The target is the nascent polypeptide-associated complex subunit alpha-like UBA domain-containing protein from Chloropicon.

Target sequence (possibly one domain of the protein): MGSHEGEVRDDSNKESQQAAQALERVTDHVEERQLDENKVHKAMVALAEADKANREAQRKREKELAAVKISAEDVEVIANEFAIDKKAAELRLREMKGDLEAALKSYFD

Starting nanobody, numbered sequentially along the chain: QVQLQESGGGLVQPGGSLRLSCAASGSSFTINFMGWYRQDPGKGRELVALITSRGYTHYAGSVKGRFTISRDNAKNTVYLEMSSLKPEDTAVYYCNAYARVVGGRPPDFWGQGTQVTVSS

Structure prediction before any mutation:
């Protein structure tokens, strides 16, 4: 009971926790205070921000790829030559900026 | 390993025709596609024509309607029929092949080149 309330609901204690982190070198000891709720919260926020950034980057990449002009005939050439589905061939062709020669060669790298 | 040998280059008048040949030889390979590239001195190689193992062809815009690539799979040979030749077609023509080879070989093989000269 007390650990849940002390860890989760102490919103007013943020500045003292940051001050405690600044004084960390005075004790020169990794104590139980270094595992305080403020450090856990910062780690969780950092993970959430990294996940959000990854999702935004993926959406941006997908939009950039979709804007690449490609030929349906070129997709079929790649798909038939390497016996892969058309969506995979289309993606590779888009990654190679619509360049059929570059796309064909990329399967050997 | 795959070795490529070009032939059929030479001197021709504008409007003339040439037929280039490229024979692939070696052991234990399967060629996925072959093509012709050309190169002017001091410049990079430019794709001219490409043909896949299933017979799909691709041409540079500057040669469409004038050049025809074809392939004889039994002989592992590719041909480039060049017609309506222009002085701009003057270059060294290189044969290229991409092949699956057992092991960690580079799959990209090149011939030594054959000179095509179209004199004005």

All structures and binding outcomes here come from computation, not measurement.

Problem: The starting nanobody is the baseline. What does T52I, in its CDR2, do to predicted binding?

Solution: The candidate ranks worse. T52 hydrogen-bonds to target E81, whereas the isoleucine version cannot be placed reliably on the target. Isoleucine keeps threonine's branched shape but lacks its hydroxyl, so the likely cost is a nonpolar group where the glutamate needs a donor.

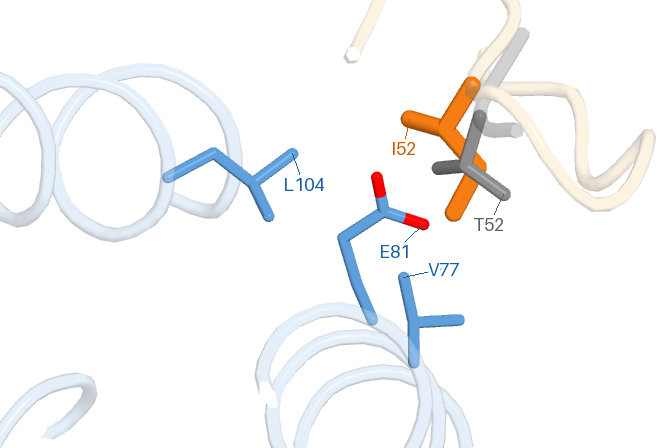
T52I near target V77, E81 and L104, with the old side chain gray, the new one orange and target residues blue. Only one of the repeated predictions is pictured each time, with dashes for its possible hydrogen bonds; the description keeps to bonds found in a majority of the models.

Problem: How does Y98R, in the binder's CDR3, compare with the baseline?

Solution: It scores below the baseline. Y98 rests against target K105 and F108, and with arginine no dependable binding arrangement emerges. An aromatic ring suits both a phenylalanine and the hydrocarbon stem of a lysine. Arginine gives up that ring and may also repel K105.

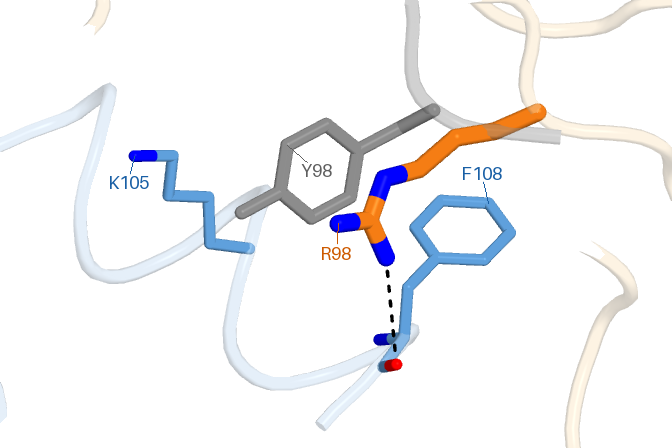
Y98R with target K105 and F108.

Problem: What happens with Y98V at the same binder position?

Solution: The predicted effect is negative, and the complex is too uncertain to assign new contacts. Valine is uncharged and hydrophobic, but probably too short to cover target K105 and F108 as tyrosine does.

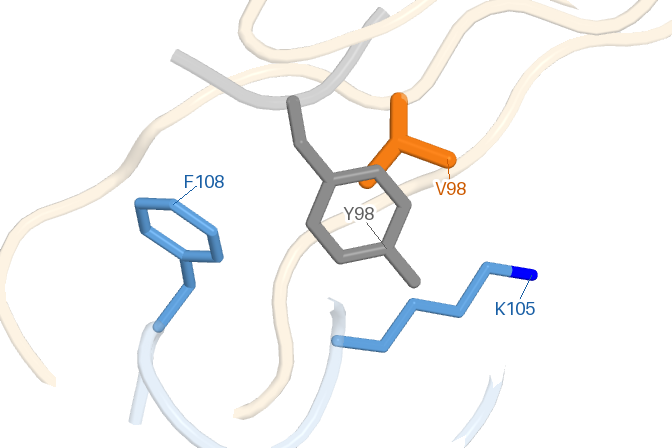
Y98V beside target K105 and F108.

Problem: How does the CDR2 substitution R54S fare?

Solution: R54S is predicted to diminish binding. The binder's arginine lies against target N80, while the serine candidate has no well-defined placement. Losing that contact could matter, but the structures do not establish a cause.

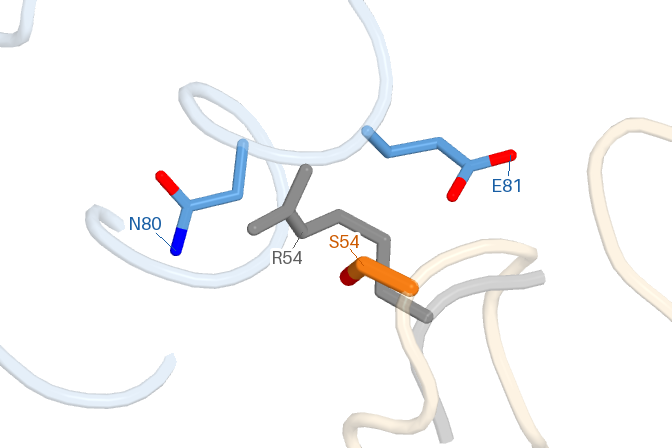
R54S near target N80 and E81.

Problem: What is the effect of Y56N, also in CDR2?

Solution: The candidate ranks about level with the baseline and is not kept. Binder Y56 touches target V77, a hydrophobic partner that should suit a ring better than a small amide. The asparagine version has no trustworthy modelled position, so the contacts cannot explain the tie.

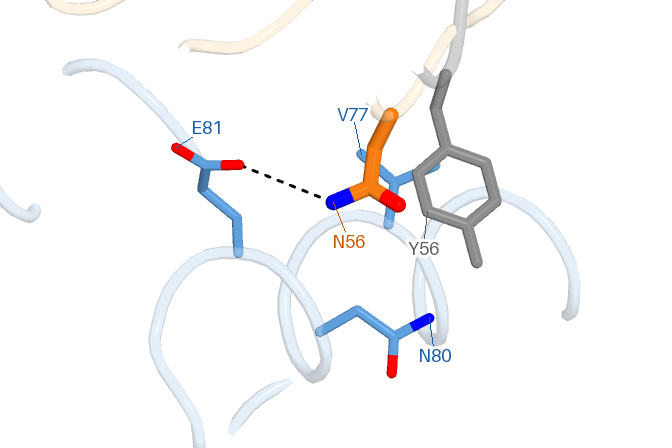
Y56N with target V77, N80 and E81.

Problem: Where does F33M, in the binder's CDR1, rank?

Solution: The predicted effect is neutral, and the baseline stays. F33 sits against target L104, K105 and F108. Methionine is also large and hydrophobic and might fill a similar role, but its contacts are unknown because the modelled complex is unreliable.

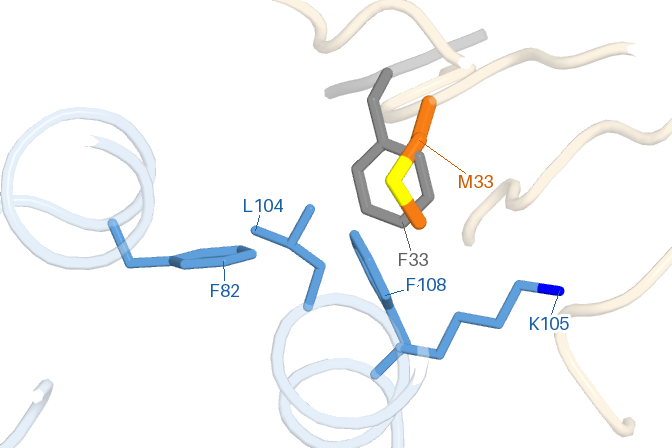
F33M among target F82, L104, K105 and F108.

Problem: What follows from S53A in CDR2?

Solution: This candidate scores above the baseline and replaces it. Binder S53 hydrogen-bonds to target E81 through both side chain and backbone, and alanine keeps only the backbone bond.

The binder also shifts. Its R54 leaves target N80 to lie against E81, with hydrogen bonds involving the backbone of each residue. Binder Y37 loses its hydrogen bond to target K105, and binder L47 its contact with target E101. The serine hydroxyl appears dispensable, and the gain may come from the loop resettling around E81.

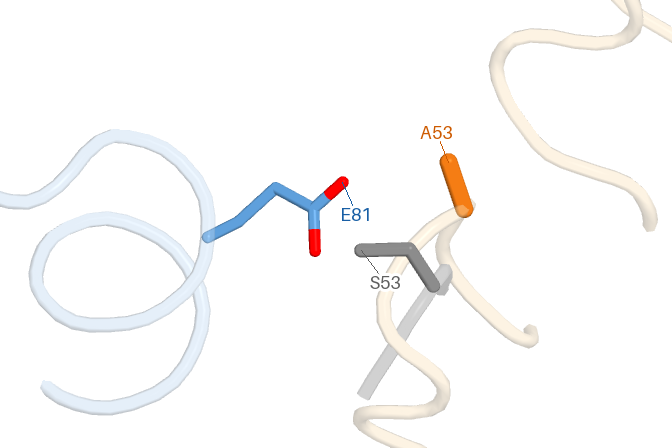
S53A next to target E81.

Problem: With S53A in the baseline, what does the CDR1 substitution N32D do?

Solution: It ranks worse. Binder N32 touches target F108, and the aspartate candidate finds no convincing fit. The side chains are similar in shape, so the likely trouble is a negative charge, which is costly to shield from water against a nonpolar ring.

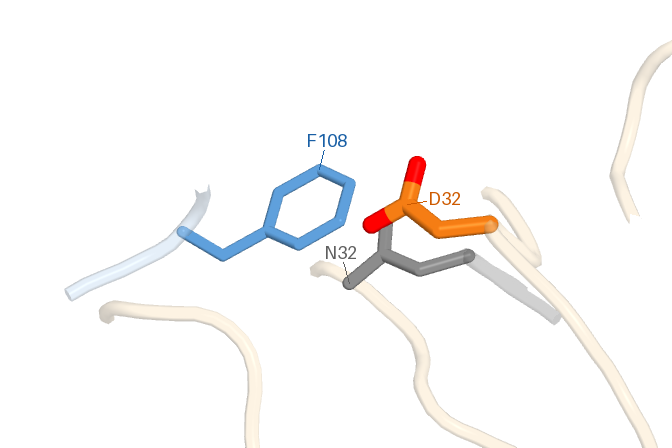
N32D beside target F108.

Problem: How does L50M, in CDR2, compare?

Solution: The predicted effect is strongly negative. Binder L50 meets target L104, and with methionine the binder's placement becomes uncertain. Both residues are hydrophobic, which suggests that leucine's compact, branched shape fits here in a way a longer, more flexible chain does not.

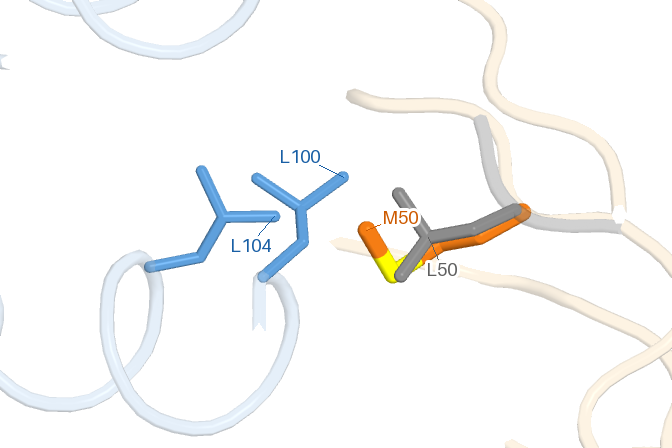
L50M laid onto the earlier design's pose, with target L100 and L104.

Problem: What does R54G in CDR2 do on the S53A baseline?

Solution: R54G is predicted to boost binding, making S53A+R54G the baseline. Glycine retains the backbone hydrogen bond to target E81, but loses arginine's close contact with that residue and its bond to the E81 backbone. Binder F33 also loses touch with target F108.

These losses do not explain a gain. Glycine's backbone freedom may help the loop curl around E81. Small size alone is a doubtful explanation, since serine ranked worse here, although that was before S53A.

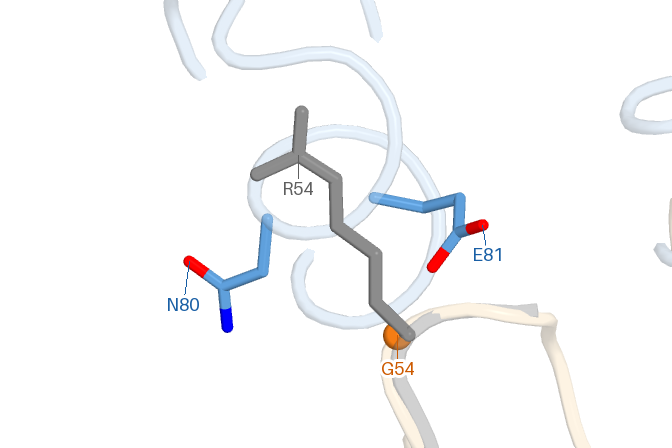
R54G near target N80 and E81.

Problem: On S53A+R54G, how does N32S in CDR1 fare?

Solution: It scores far below the baseline. Asparagine reaches target F108, while the serine candidate yields no credible complex. A short, polar side chain probably offers the ring too little surface.

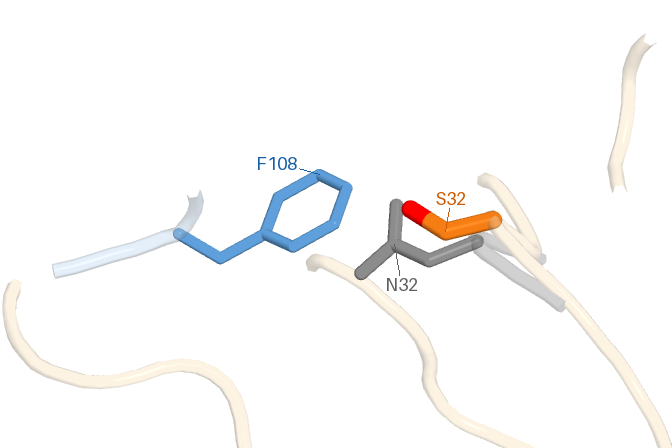
N32S with target F108.

Problem: What about N32L at the same binder position?

Solution: The candidate ranks better, and the baseline becomes N32L+S53A+R54G. Leucine touches target F108 just as asparagine does, so the partner is unchanged. Leucine has a similar branching pattern but is nonpolar, which plausibly makes it a better match for the phenyl ring.

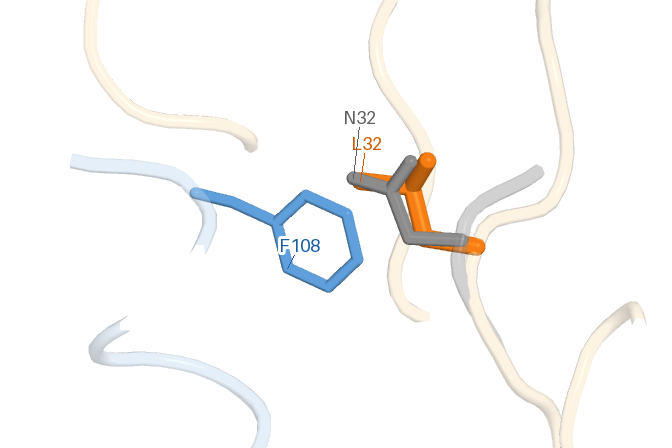
N32L next to target F108.

Problem: What is the effect of R100K, in the binder's CDR3?

Solution: Predicted binding is essentially unchanged, and the substitution is not adopted. Binder R100 hydrogen-bonds to the backbone of target F108, whereas lysine keeps the charge but makes no lasting target contact. That bond seems to contribute little.

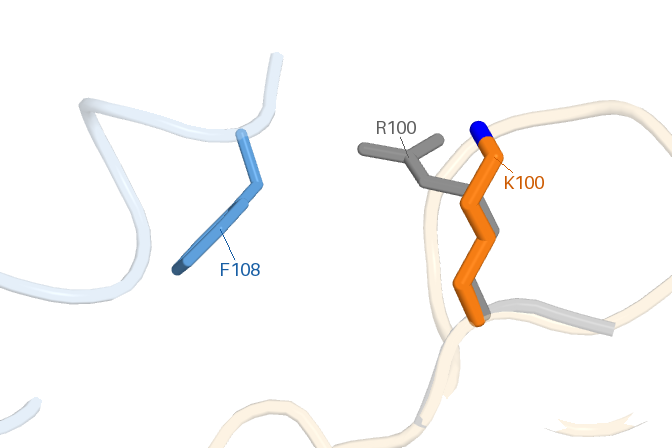
R100K near target F108.

Problem: How does Y98E in CDR3 compare with this baseline?

Solution: It is predicted to diminish binding sharply. Tyrosine lies against target K105 and F108, and glutamate leaves the binder without a reliable position. A salt bridge to K105 is conceivable, but none can be confirmed. Replacing a broad ring with a charge beside F108 is the likely penalty.

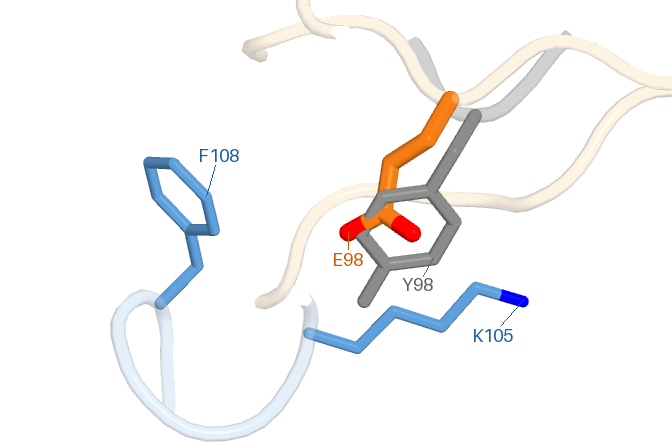
Y98E with target K105 and F108.

Problem: What does V102P, further along CDR3, change?

Solution: The candidate scores about the same, so the baseline holds. Neither valine nor proline stays in contact with the target. Binder R100 loses its bond to the backbone of target F108, perhaps because proline restricts the loop, again at no evident cost.

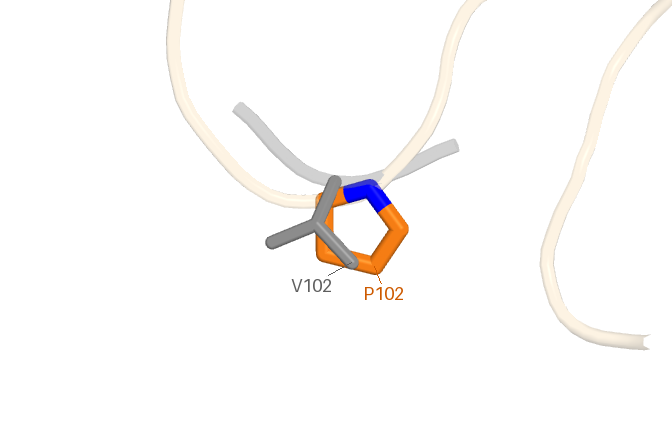
V102P, with no target residue close enough to be drawn.

Problem: How does L32F in CDR1 fare?

Solution: It ranks far worse. Leucine touches target F108, but phenylalanine makes no consistent target contact. Neighboring binder F33 gains target E81, F82 and F108 while leaving K105. The binder also loses the hydrogen bonds from the A53 backbone to target E81 and from R100 to the backbone of target F108. The ring seems too bulky for this spot and may force its surroundings to rearrange.

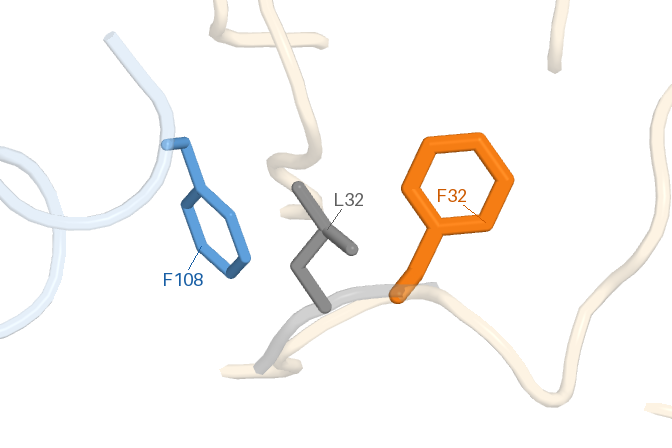
L32F beside target F108.

Problem: What happens with L32I in CDR1?

Solution: The predicted effect is neutral, and leucine stays. Isoleucine preserves the contact with target F108, although binder R100 loses its bond to that residue's backbone. A medium-sized aliphatic side chain appears to be what counts, with either branching pattern tolerated.

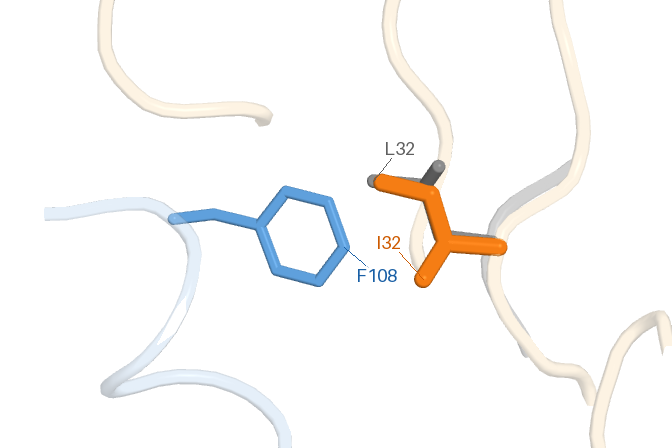
L32I with target F108.

Problem: How does Y98L in CDR3 compare?

Solution: It scores below the baseline. Leucine keeps tyrosine's contact with target F108 but not with K105. Binder F33 gains target E81 and F108, and binder N96 gains a hydrogen bond to target K105. However, binder L50 parts from target L104, binder Y56 from target V77, and binder H58 loses its hydrogen bond to target D74. Tyrosine's broad ring may help keep the whole binder seated, consistent with arginine, valine and glutamate also ranking worse.

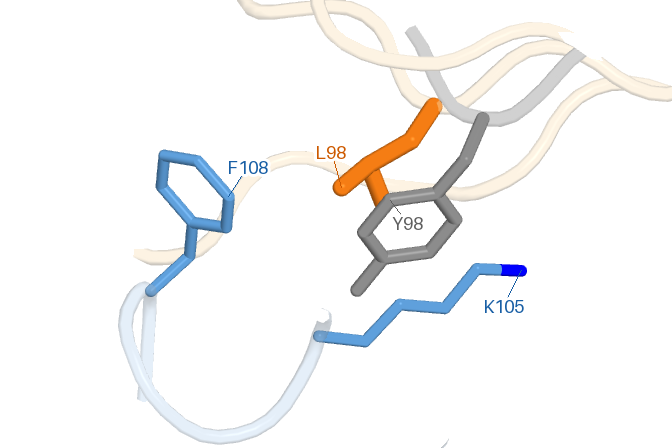
Y98L near target K105 and F108.

The best design overall is N32L+S53A+R54G. It ranks far better than the starting nanobody, and its predicted interface is moderately confident.

Final sequence: QVQLQESGGGLVQPGGSLRLSCAASGSSFTILFMGWYRQDPGKGRELVALITAGGYTHYAGSVKGRFTISRDNAKNTVYLEMSSLKPEDTAVYYCNAYARVVGGRPPDFWGQGTQVTVSS

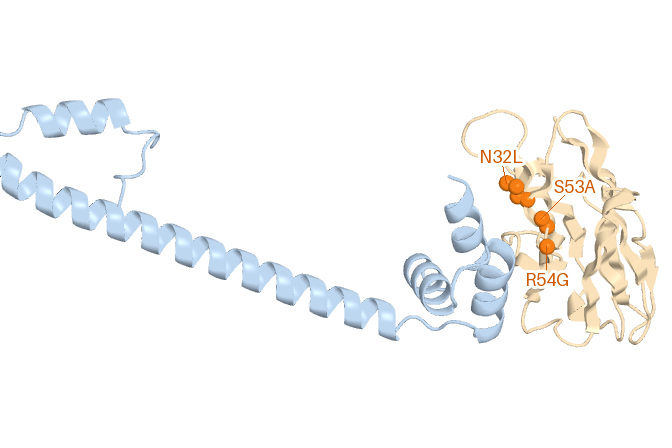
The whole final complex, with the target pale blue, the binder pale orange and side chains that differ from the start as orange spheres.

The predictions favor a binder that covers the target's helical L104, K105 and F108 with well-fitted hydrophobic side chains. They favor leucine or isoleucine at binder position 32, leucine at 50 and tyrosine at 98. Binder F33 also contacts this patch, and methionine there ranks similarly on an earlier baseline, though with an uncertain structure.

At target E81, the predictions favor hydrogen-bond donors: the hydroxyl of binder T52 and the backbone of A53 and G54. Binder Y56 lies alongside, against target V77, N80 and E81, although the tie with asparagine leaves its importance unclear.

Other modelled contacts are untested by substitution. Binder Y37 and L47 meet target E101, binder H58 meets target D74 and L100, and binder P106 touches target F108. Salt bridges join binder K64 to target E73 and binder D108 to target K105. The R100K and V102P substitutions in the binder make little predicted difference.

The predictions disfavor aspartate, serine or a bulky ring at binder position 32, methionine at 50, isoleucine at 52, serine at 54 in the starting loop, and charged or smaller aliphatic replacements for Y98.